# Designing a nanobody against a Bacteroidota CoA-binding protein

A valine on one of the target's helices sits in the middle of this site, with two of the nanobody's phenylalanines resting against it. The target is a CoA-binding protein from Bacteroidota, possibly just one domain of it. All structures and binding outcomes here come from computation, and none has been measured.

Target sequence: MKTLVIGATTNKERYAYRAINSLIDKSHQVVAIGVKPGMALDVEIETEKIPFKSVDTVTLYVNPTIQKEYYDYVVSLKPRRVIFNPGTENPEFVQLLEQNGIDSEIACTLVLLATNQY

Starting nanobody, 121 residues: QVQLVESGGGLVQAGGSLRLSCTASGYTSNLMFMAWYRQAPGKERELVAAITPGGFTLYADSVKGRFTISRDNTKNTVSLQMDSLKPEDTAVYYCNANLLDGSSGKLYPFWGQGTQVTVSS

Folding the sequences together gives this model.
Amino acid sequence: MKTLVIGATTNKERYAYRAINSLIDKSHQVVAIGVKPGMALDVEIETEKIPFKSVDTVTLYVNPTIQKEYYDYVVSLKPRRVIFNPGTENPEFVQLLEQNGIDSEIACTLVLLATNQY
Amino acid sequence: QVQLVESGGGLVQAGGSLRLSCTASGYTSNLMFMAWYRQAPGKERELVAAITPGGFTLYADSVKGRFTISRDNTKNTVSLQMDSLKPEDTAVYYCNANLLDGSSGKLYPFWGQGTQVTVSS
Repeated sequence: MKTLVIGATTNKERYAYRAINSLIDKSHQVVAIGVKPGMALDVEIETEKIPFKSVDTVTLYVNPTIQKEYYDYVVSLKPRRVIFNPGTENPEFVQLLEQNGIDSEIACTLVLLATNQY
Repeated sequence: QVQLVESGGGLVQAGGSLRLSCTASGYTSNLMFMAWYRQAPGKERELVAAITPGGFTLYADSVKGRFTISRDNTKNTVSLQMDSLKPEDTAVYYCNANLLDGSSGKLYPFWGQGTQVTVSS
């Protein structure tokens, strides 16, 4: 299933990079958006809001302030769910997602993947 | 390297309680999370609960509301409080620690030897 990582980075020490690694290891398709272009493993980091098709899950690694510019974009992708990783929790965005029939989940993506709960 | 020592298992009547503990030695700052898994005879090992250093917790649906995972102040010990125990909770319970490898970004799991929990009717 396709996952969009928002807040992707080439820095191997960041949780977003580690999430991309774990998603690939678990055979999930990955697309990525971040502030700087580059490669996270074999995933190209886009700097623009690409209208990716068939996105099942959006996982957020950006703070609530940055999330505001993504509200309409994420809703337009019509994912099944959006995951709010530690430090990204945003009640406003959760409410918007609910109004648009999109599930929200406050969770750690790496833990969900490692425990087969993704 | 990390070594895990479980304690607290035993025999208890249905409706009773047990508290499992797991102490990590050789513990590094690269710990991503700790978990409890269980395995009943003839079944696959399954997640029971997980906890991160930051306090995020995750529970299997079958134990929600009955089991509580916690970390102590030292963060070297993880506990599982098991209340309202049922015969189907009978299993070997394994402590699990997951460390991030800085070079590969992959998680490396470490496992304890397991502690038997038996719930009689």

Numbering runs sequentially along each chain and follows no antibody scheme.

That valine is Val111, part of a largely nonpolar stretch from Ala107 to Thr115. The binder meets this stretch with Met32 and Phe33 from CDR1, Phe56 and Leu58 from CDR2, and framework Leu47. CDR3 reaches a more polar helix bearing the target's Arg18, Asn21 and Asp25. Each variant is built on the best design so far, the working design, and compared with it.

## The edges of CDR2 and CDR3

Once A50L/G105D is in the sequence, predicted affinity is much lower. The binder's Ala50 only grazes the target's Val111 and Thr115, as Gly105 does Arg18 and Asn21. The variant has no reliable placement on the target, so there are no new contacts to read. Either larger side chain could be short of room, but the pair cannot tell us which is responsible.

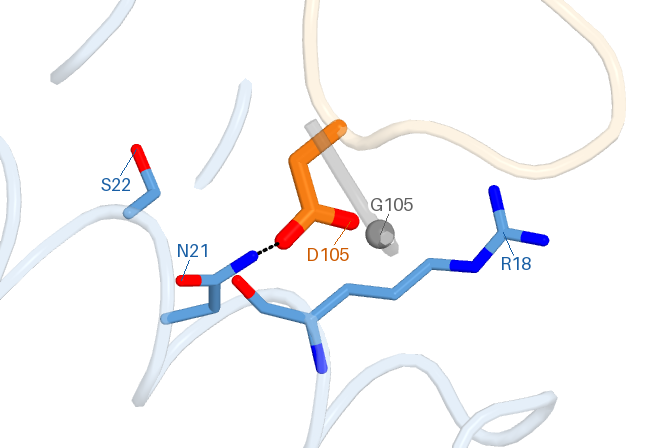
G105D beside target Arg18, Asn21 and Ser22, with the old side chain in gray, the new one in orange and target residues in blue. These views use one predicted model apiece and draw its polar contacts as dashes; the text follows the consensus of the predictions, so the two can differ.

The model suggests that L107Q leaves affinity far lower than before. Leu107 in CDR3 lightly brushes the target's Leu110 and Ala114, and with glutamine the complex becomes uncertain. Such slight contact hardly explains the loss, though leucine may shelter the nonpolar patch or support its own loop.

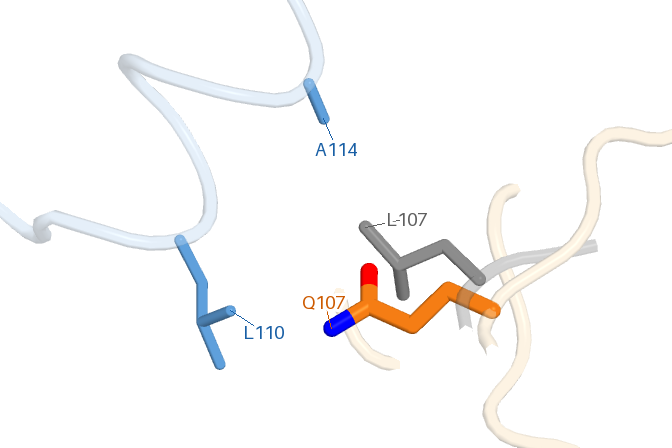
L107Q laid onto the working design's pose, near target Leu110 and Ala114.

## The Val111 helix and the Asn21 rim

The predicted outcome of F33M is a large loss in engagement of the target. The binder's Phe33 lies across Val111, Ala114 and Thr115, while the methionine variant finds no dependable binding mode. Methionine is hydrophobic too, so the rigid, flat shape of the ring probably matters.

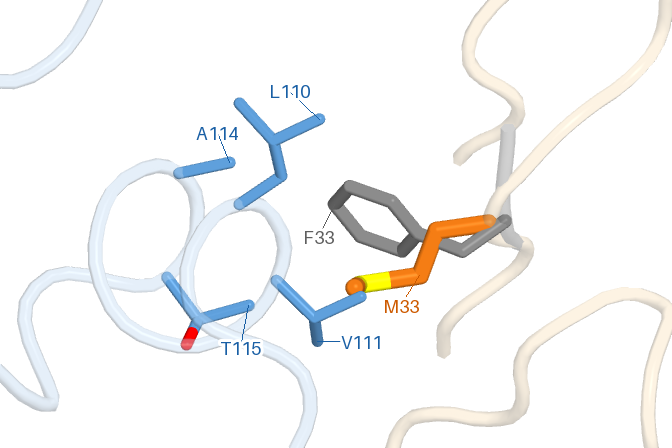
F33M overlaid on the working design's pose, with target Leu110, Val111, Ala114 and Thr115.

Under G105S, computed binding is essentially unaffected. Where the binder's glycine hardly met the target, serine hydrogen-bonds to the backbone of Lys12 and uses its own backbone to bond with Asn21. Exposed hydrogen bonds often gain little because they replace bonds to water, which may be the case here. The working design keeps Gly105.

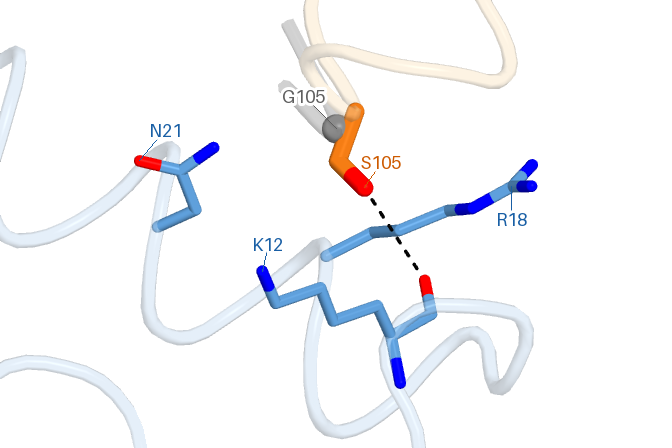
G105S with target Lys12, Arg18 and Asn21.

With F33I, predicted binding comes out weaker than for the working design. Isoleucine keeps the target's Val111 and picks up Leu110, but gives up Ala114 and Thr115. Its neighbours change too: the binder's Met32 loses Leu110, and Leu58 trades Leu112 for Val111. The shorter, branched side chain seems unable to span the helix as the ring does.

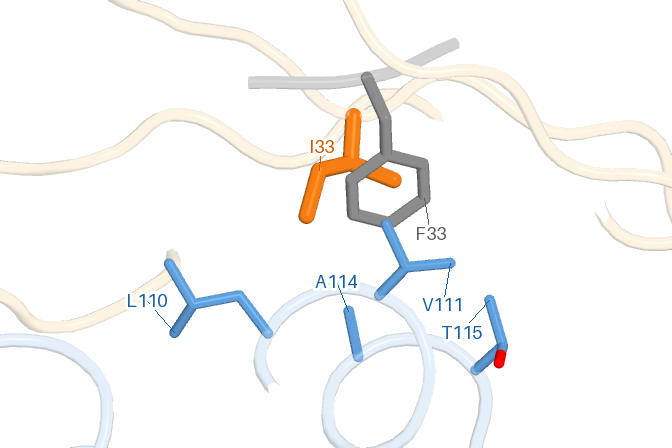
F33I against target Leu110, Val111, Ala114 and Thr115.

Once F33P/L58F is in place, expected affinity falls sharply. This removes the Phe33 ring and enlarges the binder's Leu58, which fits against the target's Leu112, Thr115 and Gln117. No convincing complex emerges. Proline could distort the backbone and phenylalanine could crowd position 58, and their effects cannot be separated.

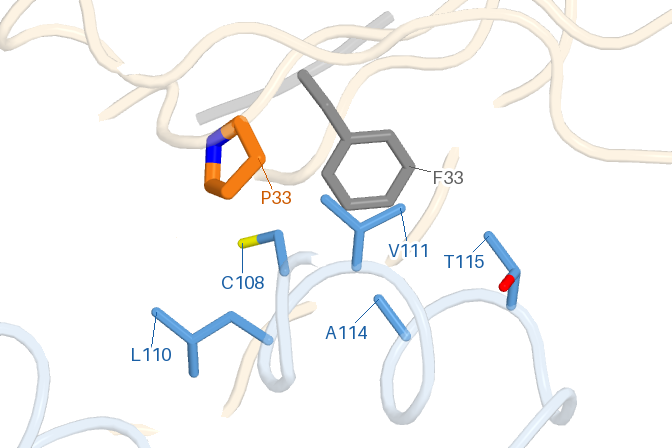
The F33P replacement of F33P/L58F, with target Cys108, Leu110, Val111, Ala114 and Thr115.

The model puts affinity for F33Q/D101Y far below that of the working design, and cannot settle how the variant binds. Glutamine offers a polar amide where Phe33 covered Val111 and Ala114, a likely mismatch. The binder's Asp101 has no persistent target contact to lose, although tyrosine there may carry its own cost.

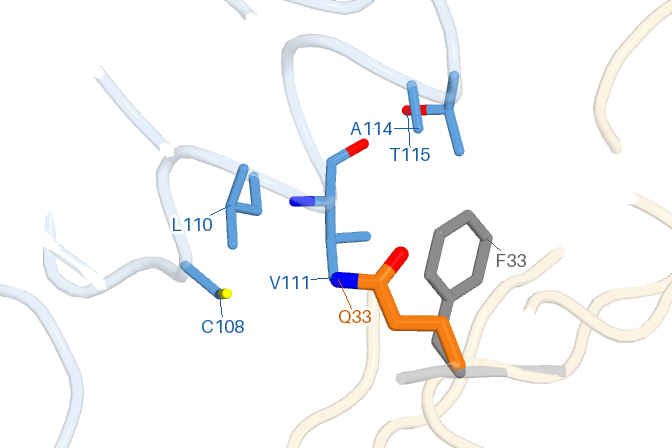
F33Q from F33Q/D101Y, laid onto the working design's pose near target Leu110, Val111, Ala114 and Thr115.

The computed outcome of F56M is a large loss of engagement. The binder's Phe56 covers the target's Ala107, Cys108 and Val111, and methionine leaves the docking unresolved. These small side chains probably form a shallow surface that suits a broad ring better than a flexible chain.

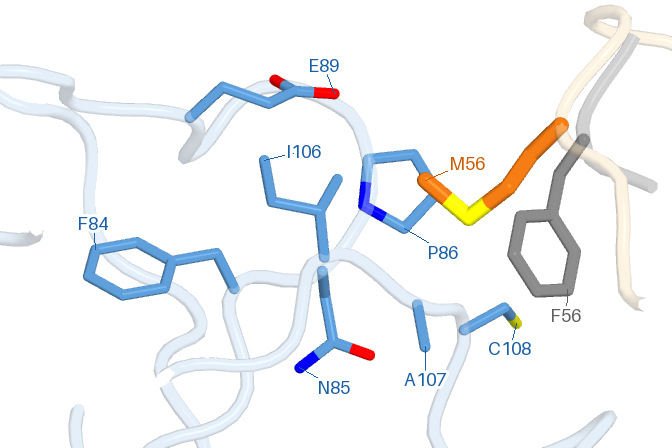
F56M near target Pro86, Ile106, Ala107 and Cys108.

## CDR3 along the Arg18 helix, and CDR1 next door

Under L100G/S104T, predicted binding is much worse. In the working design, Leu100 leans on the target's Arg18 and the backbone of Ser104 hydrogen-bonds to Asn21. The variant gives no trustworthy arrangement. Glycine removes packing and loosens the loop, while threonine's branch may disturb the local backbone, so either could contribute.

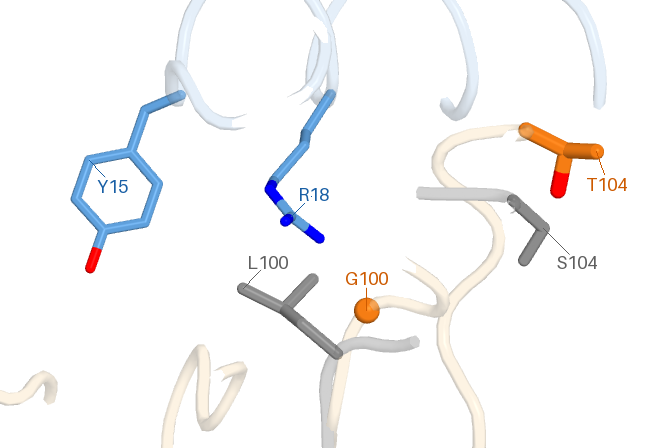
The L100G/S104T variant, with target Tyr15 and Arg18.

With F33W/S104L, modelled binding comes out far weaker, without a well-defined complex. Tryptophan is aromatic but may be too bulky for the space Phe33 fills over Val111, Ala114 and Thr115. Leucine, meanwhile, puts a greasy side chain by the target's polar Asn21. Neither can be blamed alone.

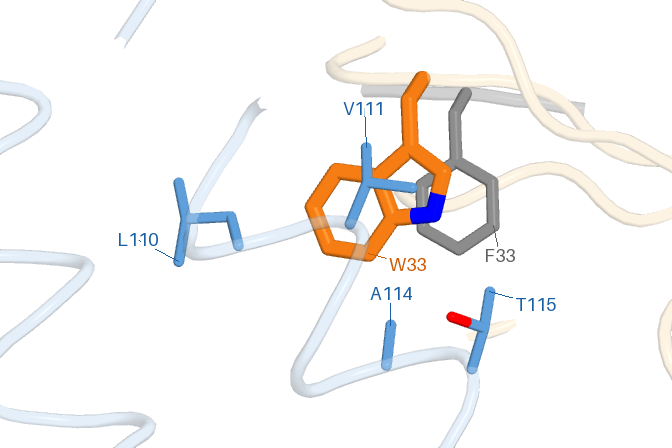
F33W from F33W/S104L, against target Leu110, Val111, Ala114 and Thr115.

Once L100F is in the sequence, predicted affinity is higher. The binder's leucine reached only Arg18, whereas phenylalanine keeps that contact and adds the target's Tyr15 and Leu110. The ring apparently fills a space between the two helices, where it can lie along arginine while meeting aromatic and aliphatic neighbours. L100F joins the working design.

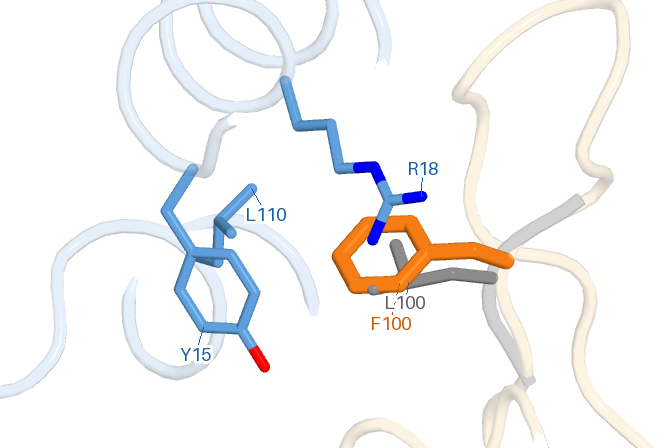
L100F among target Tyr15, Arg18 and Leu110.

The model suggests that D101S/Y108E leaves affinity higher than before. Neither CDR3 position holds a steady contact with the target, before or after, so contacts do not explain the gain. An effect on loop shape or charge distribution is possible. Both replacements are carried forward alongside L100F, with their separate contributions unknown.

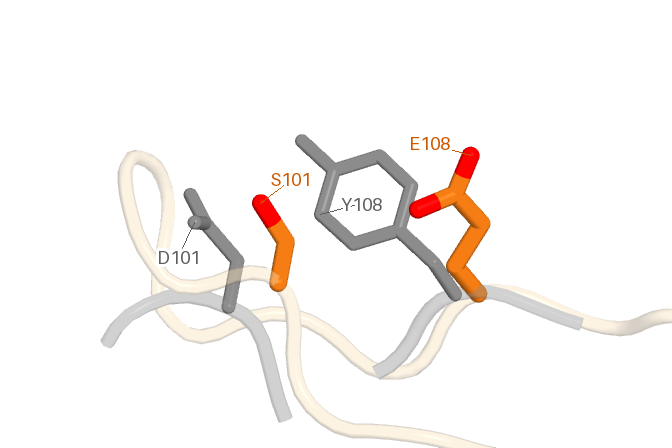
D101S/Y108E, with no target residue close enough to be drawn.

## CDR1 and CDR2 around Val111

The predicted outcome of T52N is a large loss. The binder's Thr52 just skims the target's Val111, and with asparagine the nanobody's position becomes doubtful. The contact alone accounts for little. Threonine's compact, branched shape may help organize CDR2, and asparagine would bring a more polar group next to the valine.

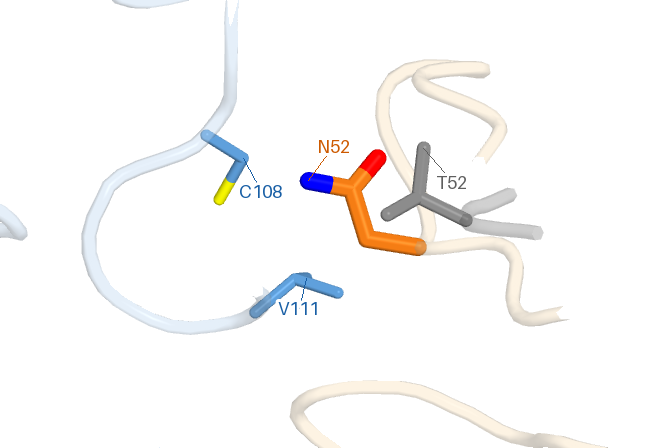
T52N near target Cys108 and Val111.

Under F33Y/L58R, computed binding is far worse, and no credible pose results. Tyrosine adds a hydroxyl to the ring covering Val111, Ala114 and Thr115. Arginine brings length and charge where the binder's Leu58 now touches the target's Leu112 and Gln117. Both could be costly to bury, but this variant isolates neither.

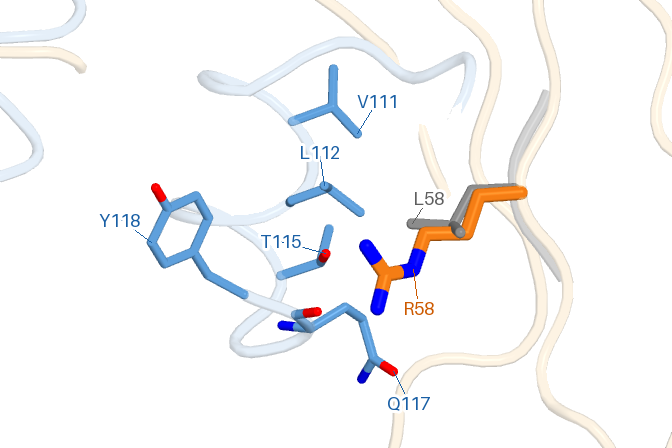
L58R from F33Y/L58R, overlaid on the working design's pose with target Val111, Leu112, Thr115, Gln117 and Tyr118.

With F33H, predicted binding comes out much weaker than for the working design. Histidine keeps a flat ring, yet Phe33's fit on Val111, Ala114 and Thr115 gives way to an uncertain complex. Histidine is smaller and more polar, so flatness alone seems insufficient. Taken together, the variants at this position point to a nonpolar ring of phenylalanine's size.

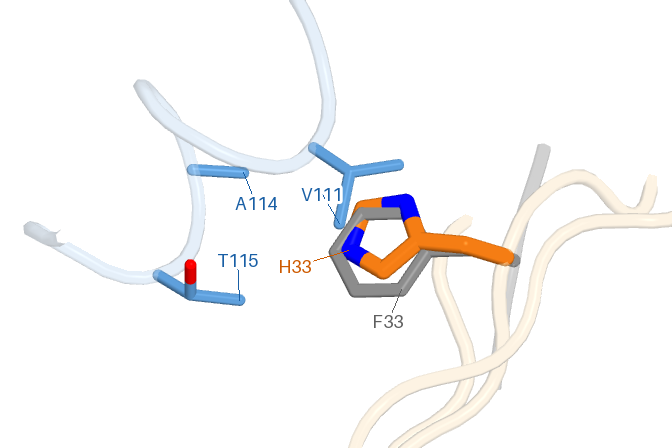
F33H laid onto the working design's pose, with target Val111, Ala114 and Thr115.

Once M32F is in the sequence, expected affinity is higher. The binder's methionine touched the target's Tyr15 and Leu110, and phenylalanine retains both while adding Cys108. Its broader, stiffer side chain plausibly completes a hydrophobic cluster with Phe100, which shares Tyr15 and Leu110. M32F is kept.

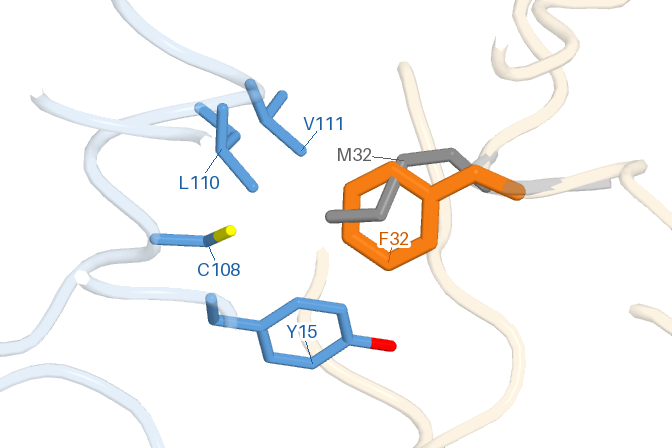
M32F against target Tyr15, Cys108, Leu110 and Val111.

## What this target wants from a binder

The best design carries M32F/L100F/D101S/Y108E. It is predicted to bind far better than the starting nanobody, with a confidently modelled interface.

Final sequence: QVQLVESGGGLVQAGGSLRLSCTASGYTSNLFFMAWYRQAPGKERELVAAITPGGFTLYADSVKGRFTISRDNTKNTVSLQMDSLKPEDTAVYYCNANLFSGSSGKLEPFWGQGTQVTVSS

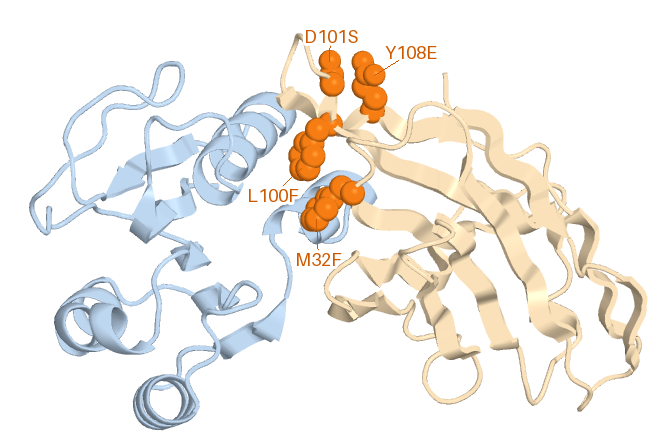
The final complex, with the target in pale blue, the binder in pale orange and the side chains that differ from the start as orange spheres.

The predictions favor four phenylalanines on the binder. Phe33 spans the target's Val111, Ala114 and Thr115, and Phe56 covers Ala107, Cys108 and Val111. Phe32 and Phe100 share Tyr15 and Leu110, with the former also reaching Cys108 and the latter Arg18.

Around this core, the favored design keeps Leu47 and Leu58 by the target's Gln117. On the polar side, it retains the backbone hydrogen bond from Ser104 to Asn21 and the salt bridge from Lys106 to Asp25. Leu47 and Lys106 are never varied, and positions 58 and 104 change only in pairs, so their requirements are less certain. Position 105 accepts glycine or serine, and Ser101 with Glu108 is favored as a pair for reasons that remain unclear.

The predictions argue against replacing Phe33 with an aliphatic or polar side chain, or Phe56 with methionine. They also argue against treating light contacts as free positions, since an amide at either Thr52 or Leu107 is very costly. The clearest predicted gains come from enlarging a hydrophobic side chain into a ring that keeps its old partners and reaches new ones.